Student: The target is the carrier domain of the nonribosomal peptide synthetase atnA from Emericella nidulans. Its largely helical site mixes greasy side chains with acidic and basic ones. How does a nanobody cover the first kind while accommodating the charges?

The target sequence is DPADKLALALSEPISRLLAGDDEAYLETLKGRNIVLSQSGLNSITVVSMRAMIRDKFNADVSIDRLMESTVTIQDVARMIEHGN

The starting nanobody is EVQLQASGGGLVQAGGSLRLSCAASRSLSSLFVIGWYRQAPGKQRELVASILSSGLTFYPDSVKGRFAISRDNAENTVYLQMNSLKPEDTAVYYCNTLTFSGREFWGQGTQVTVSS

In silico complex, binder last:
């Protein structure tokens, strides 16, 4: 499943985006299908995430979608795949 | 800490082909995504192709079907095959990588000029 492969690849970059320079927090996030809004996604980091998705994958995912309370890394991968 | 060297640009007639190369200073498997971007005078830089360490590729509609990105892990090189070139493909092309730790590195640009 292409979305599953993409989700695995996104895990570390998304975790880094959420954790910033906090290496200890980063390690708690890596390798998990985390829920973005519950893992540090906020009004600043969501803009960065949308920009990365657009810039690297040619996919335009709305900020409102990314901020939904149940959205996981797997969900983001599916959003990217649909926009490819 | 990652150096990227792009090459292969040049002058080509419309309908022609070019292959761009981007050589990386470290193993491609350590890089999350490698991409080709282009910027024409007066326009914003835009993605034209990207490839993940897994081999997944992404293209905007403007080049889909005409451009193909590929990788050669043994030579630490990513290629952009550009076919059916049009004058509107004229731009400086850049390769770029985003590492798994979130750091971004850019190569030098290579000029592609498509004449009618």

Tutor: We can examine that through substitutions, each design being built on and compared with the best so far, the incumbent. Every structure and outcome here comes from a prediction model, and none from an experiment. Numbering runs sequentially along each chain and follows no antibody scheme.

Student: The first design changes Y to R at position 59, in CDR2, and F to Y at position 100, in CDR3. The backbone of Y59 hydrogen-bonds to the target's N58, and F100 rests against the target's E12 and P13. What happens?

Tutor: It is predicted to bind more tightly and becomes the incumbent. R59 keeps the backbone bond, and Y100 lies against the same residues. A hydroxyl may suit a ring beside charged E12, but the contacts show no clear cause, and neither substitution can be credited alone.

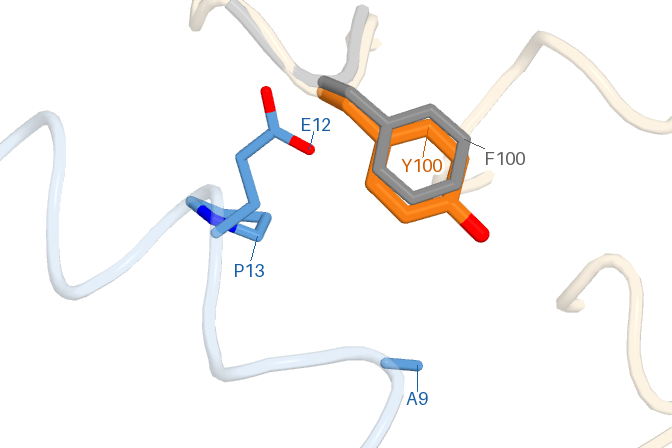
F to Y at position 100 near the target's A9, E12 and P13, with the old side chain gray, the new one orange and target residues blue. Each close-up shows one of several predicted models, with close polar atoms joined by dashes; the text counts only contacts that most of the models share.

Student: What about N to L at position 96? This CDR3 asparagine hydrogen-bonds to the target's K56.

Tutor: Computed binding goes down sharply, and the model finds no reliable pose. Leucine is similar in size but cannot accept a hydrogen bond, so it probably leaves the lysine's charge against a greasy surface.

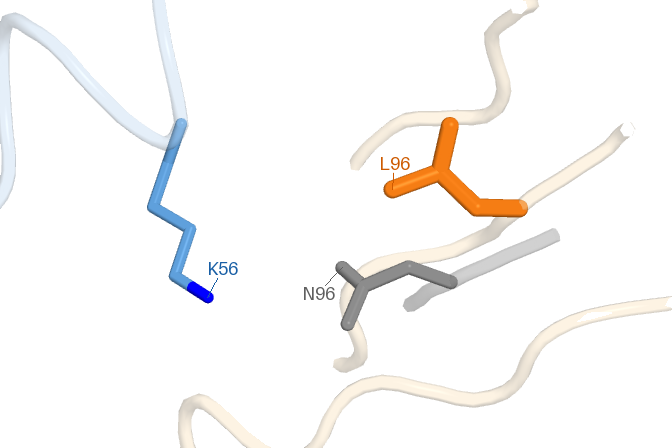
N to L at position 96, with the target's K56.

Student: E104 in CDR3 forms a salt bridge with the target's K56 but also lies near the target's D55, a like charge. How does E to D at position 104 fare?

Tutor: It is predicted to be harmless, with no real gain, so E104 stays. Aspartate keeps the salt bridge and no longer sits close to D55. The bridge seems to tolerate either length, and easing that repulsion brings no evident benefit.

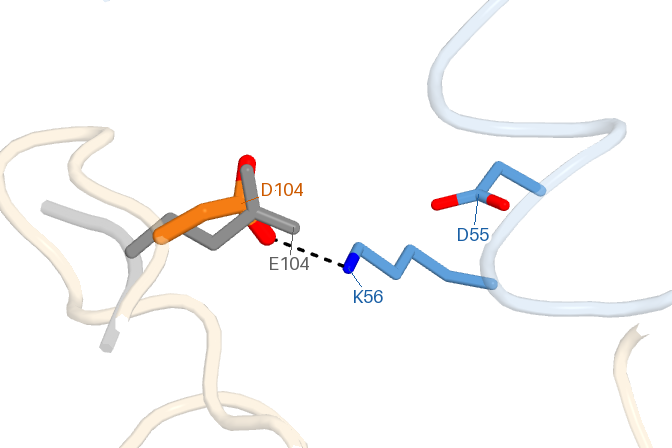
E to D at position 104, with the target's D55 and K56.

Student: And L to I at position 98, where the CDR3 leucine nestles against the target's M52 and K56?

Tutor: The design is predicted to bind far more weakly, and its placement becomes uncertain. Isoleucine has the same atoms but branches nearer the backbone. The fit against methionine and the lysine's hydrocarbon stem probably depends on shape as well as greasiness.

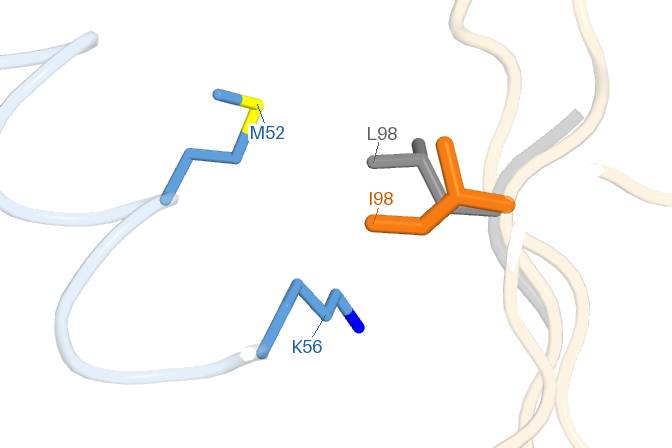
L to I at position 98, overlaid on the incumbent's pose, with the target's M52 and K56.

Student: Suppose we combine V to L at position 33 with R to T at position 59. V33, in CDR1, touches the target's K56, while R59 makes the backbone bond to the target's N58.

Tutor: Together they are predicted to be very harmful, leaving no trustworthy pose. A longer residue might crowd K56, or threonine might disturb the backbone near N58. The pair doesn't let us separate these possibilities.

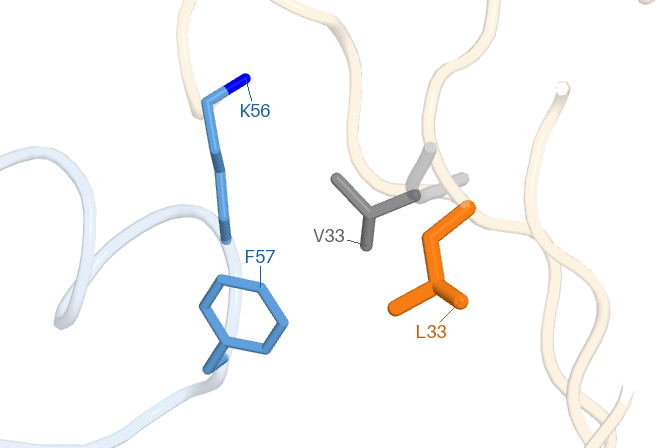
V to L at position 33, with the target's K56 and F57.

Student: In CDR2, F58 lies against the target's L6, F57 and I80. What does F to M at position 58 do?

Tutor: It causes a large fall in computed binding, and the model cannot settle on a docking. Methionine is hydrophobic too, but a flexible chain probably cannot cover this patch as a broad, rigid ring does.

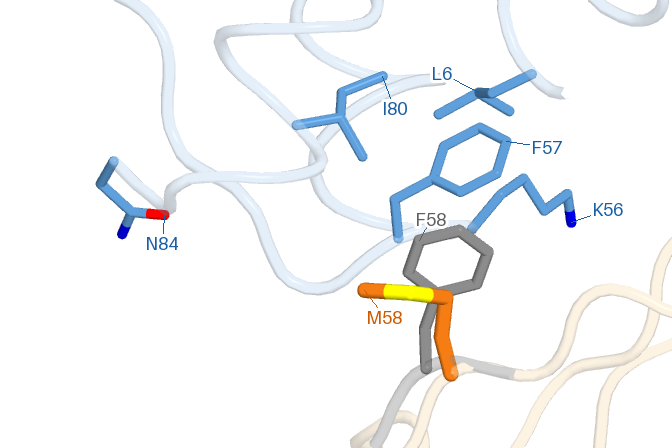
F to M at position 58, with the target's L6, F57 and I80 among the residues drawn.

Student: Now take R to Y at position 59 with Y to S at position 100. The arginine has its backbone bond to the target's N58, and the tyrosine contacts the target's E12 and P13.

Tutor: This design is predicted to bind much more weakly. Both new residues only graze those partners, and the binder's L98 loses the target's M52. Since Y59 is present in the starting design, I suspect the missing ring at 100, which may help seat CDR3, but that substitution isn't isolated.

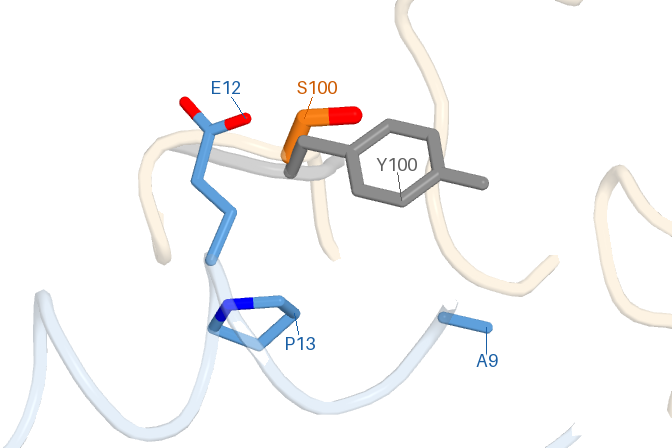
Y to S at position 100, with the target's A9, E12 and P13.

Student: What of F to L at position 58 plus S to W at position 101? F58 covers the target's L6, F57 and I80, and S101 in CDR3 only brushes the target's R16.

Tutor: Computed binding drops steeply, with no dependable pose to inspect. Losing the ring at 58 could be enough, given the methionine result, though the bulky tryptophan may contribute.

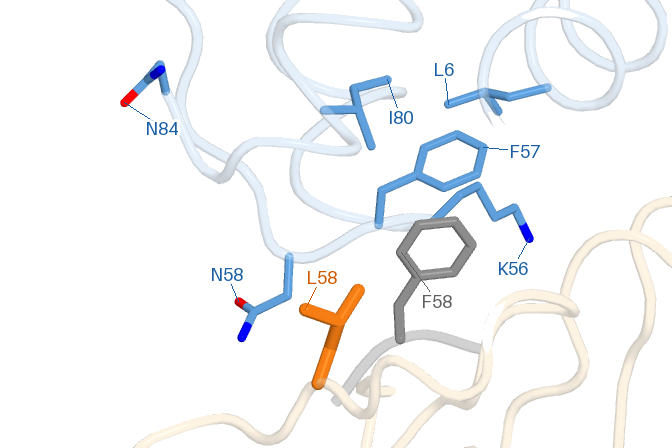
F to L at position 58, with target residues including L6, F57 and I80.

Student: How about S to D at position 101 by itself, starting from that same faint contact with the target's R16?

Tutor: That is predicted to be helpful, and D101 joins R59 and Y100 in the incumbent. Aspartate still scarcely reaches R16, so direct contacts don't explain the gain. Attraction between opposite charges at a distance is plausible, as is an effect on loop shape.

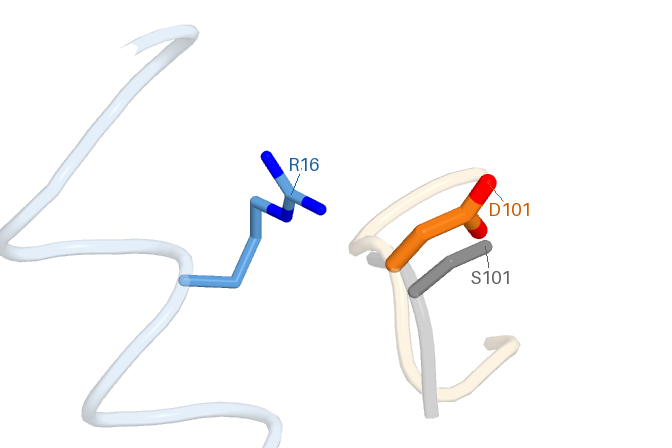
S to D at position 101, with the target's R16.

Student: Back to the leucine against the target's M52 and K56. What follows from L to W at position 98?

Tutor: Much weaker binding is predicted. Tryptophan still touches both residues, so the list of partners doesn't account for the loss. Taken with isoleucine, it suggests a space that fits leucine and accommodates other shapes poorly.

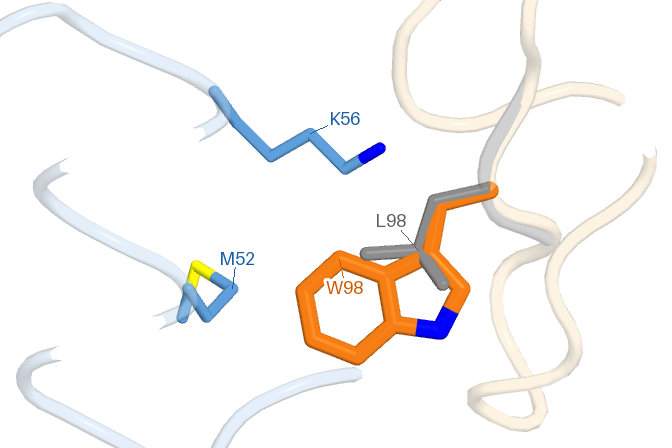
L to W at position 98, with the target's M52 and K56.

Student: Another design pairs V to Q at position 33 with L to F at position 52. V33 leans on the target's K56, and L52 in CDR2 on the target's F57.

Tutor: The pair is predicted to be severely harmful, and no convincing complex emerges. Both replacements are larger, so crowding around K56 and F57 is a reasonable guess, but either could be responsible.

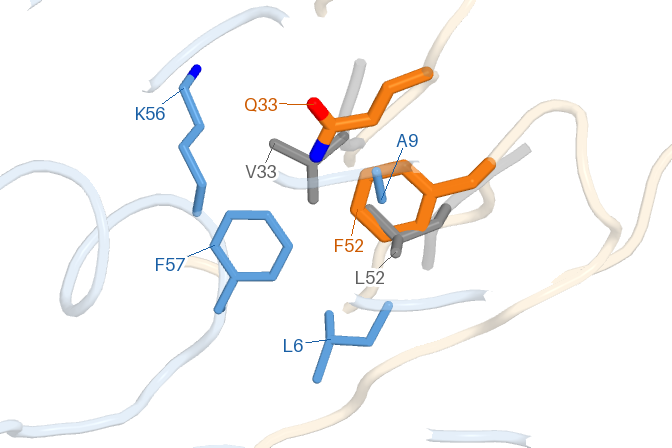
L to F at position 52 and V to Q at position 33, with the target's L6, A9, K56 and F57.

Student: D101 hardly touches the target's R16. What does D to W at position 101 give?

Tutor: Computed binding goes down a long way. Yet tryptophan lies against R16 and adds a hydrogen bond to it through the backbone, so more contact need not mean a better design. Losing the negative charge and forcing bulk into the loop may outweigh those additions.

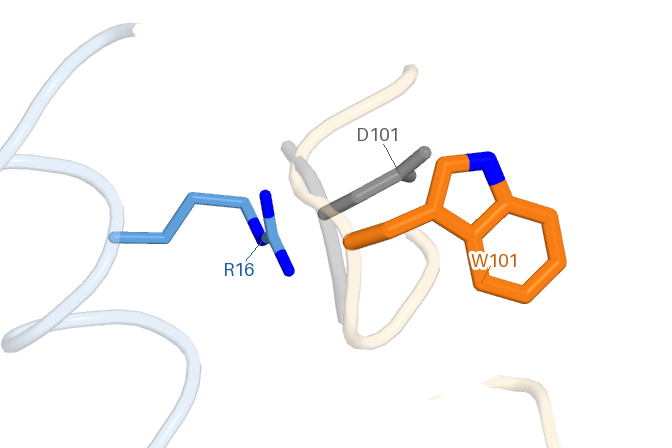
D to W at position 101, with the target's R16.

Student: Consider F to E at position 32 with S to L at position 50. F32 in CDR1 contacts the target's A9, L10, P13 and F57, and S50 in CDR2 hydrogen-bonds to the backbone of the target's K56.

Tutor: The design is predicted to bind far more weakly and has no well-defined pose. One substitution would put a charge into a nonpolar patch, and the other removes a hydrogen-bonding hydroxyl. Each is a plausible cause, and their shares are unknown.

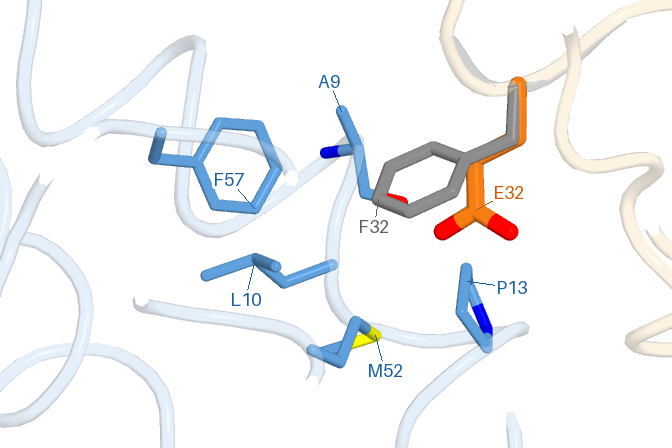
F to E at position 32, overlaid on the incumbent's pose, with the target's A9, L10, P13, M52 and F57.

Student: What about R to F at position 59, where the backbone bonds to the target's N58?

Tutor: It is predicted to be harmful, though more moderately. F59 keeps only a marginal contact with N58, and the binder's L56 loses its contact with the target's P2. The side chain may influence how CDR2 sits, although tyrosine holds the backbone bond in the starting design, so a ring alone isn't the explanation.

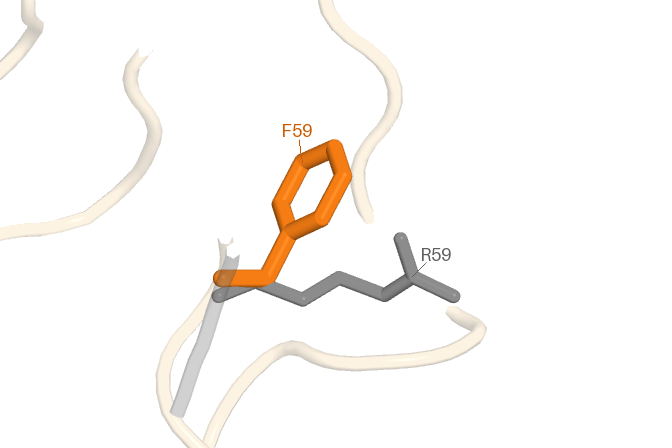
R to F at position 59, with no target residue near enough to be drawn.

Student: Then there is F to L at position 58 with E to Q at position 104. F58 sits on the target's L6, F57 and I80, and E104 pairs with the target's K56, close to its D55.

Tutor: Computed binding falls heavily, and the pose is unresolved. Glutamine gives up the salt bridge, but the ring at 58 disappears too, so we cannot tell how much the charge matters.

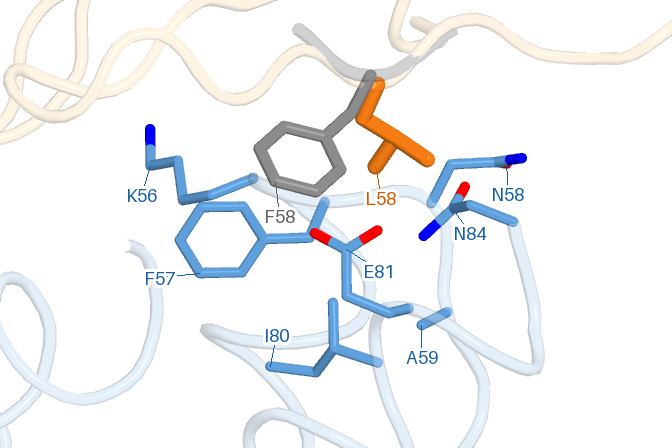
F to L at position 58, overlaid on the incumbent's pose, with target residues including F57, N58 and I80.

Student: G102 in CDR3 makes no lasting contact with the target. How does G to L at position 102 turn out?

Tutor: Computed binding goes up, and L102 is carried into the incumbent. Leucine reaches the target's P13, R16 and L17. It probably covers nonpolar surface that glycine leaves open, including the arginine's stem, and may also make the loop less floppy.

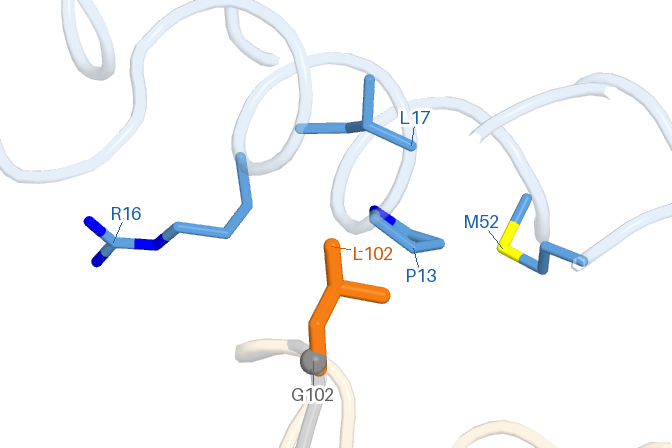
G to L at position 102, with the target's P13, R16, L17 and M52.

Student: And F to Y at position 58, the ring on the target's L6, F57 and I80?

Tutor: Predicted binding is essentially unchanged, so F58 remains. Tyrosine keeps F57 and both touches and hydrogen-bonds to the target's E81, while losing L6 and I80. The polar gain may offset the lost packing. Set beside methionine, this suggests that the ring is what matters.

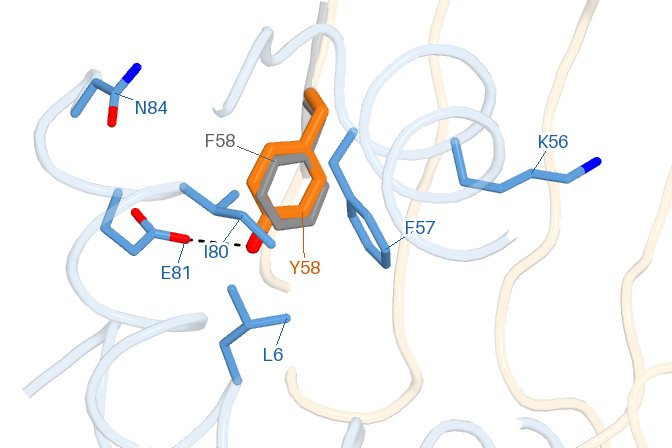
F to Y at position 58, with target residues including L6, F57, I80 and E81.

Student: What happens with L to Y at position 52 and L to V at position 98? L52 touches the target's F57, and L98 the target's M52 and K56.

Tutor: The design is predicted to bind much more weakly, without a credible pose. Valine branches near the backbone like isoleucine and is shorter still, which could suffice. Tyrosine may also crowd F57, but its effect isn't isolated.

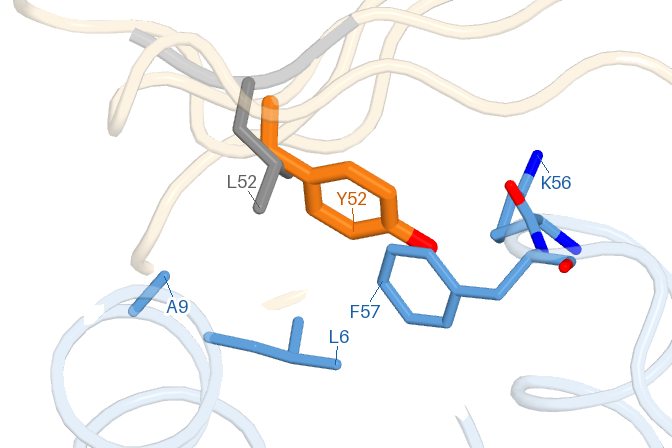
L to Y at position 52, overlaid on the incumbent's pose, with the target's L6, A9, K56 and F57.

Student: Which design comes out best overall?

Tutor: The one carrying R59, Y100, D101 and L102. It is predicted to bind far more tightly than the start, with a confidently modelled interface.

Its sequence is EVQLQASGGGLVQAGGSLRLSCAASRSLSSLFVIGWYRQAPGKQRELVASILSSGLTFRPDSVKGRFAISRDNAENTVYLQMNSLKPEDTAVYYCNTLTYDLREFWGQGTQVTVSS

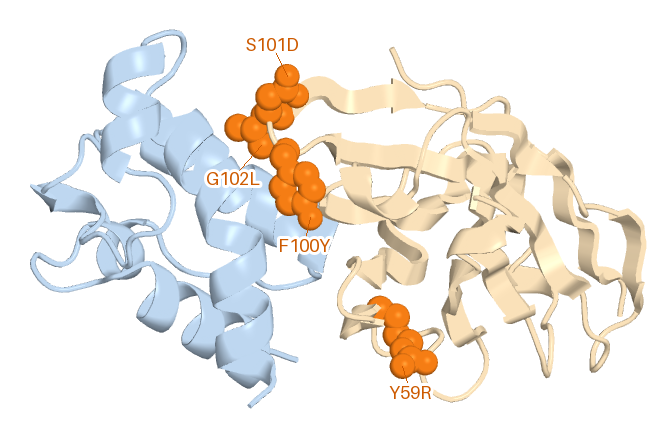
The whole final complex, with the target pale blue, the binder pale orange and side chains that differ from the start as orange spheres.

Student: So what does this target want from a binder?

Tutor: The predictions favor a close fit around the target's K56. The binder's N96 and framework Y37 hydrogen-bond to it, S50 bonds to its backbone, E or D at 104 supplies a salt bridge, and V33 and L98 lie alongside. Around the target's F57, they favor an aromatic ring at binder position 58. F32 and L52 also cover that area, though they, like V33 and S50, are changed only in pairs.

Along the target's helix from E12 to L17, the favored binder residues are an aromatic at 100, aspartate at 101 and leucine at 102. Arginine is preferred to phenylalanine at 59. The things to avoid, by these predictions, are a greasy residue at 96, reshaping the leucine at 98, losing the ring at 58 and placing tryptophan at 101.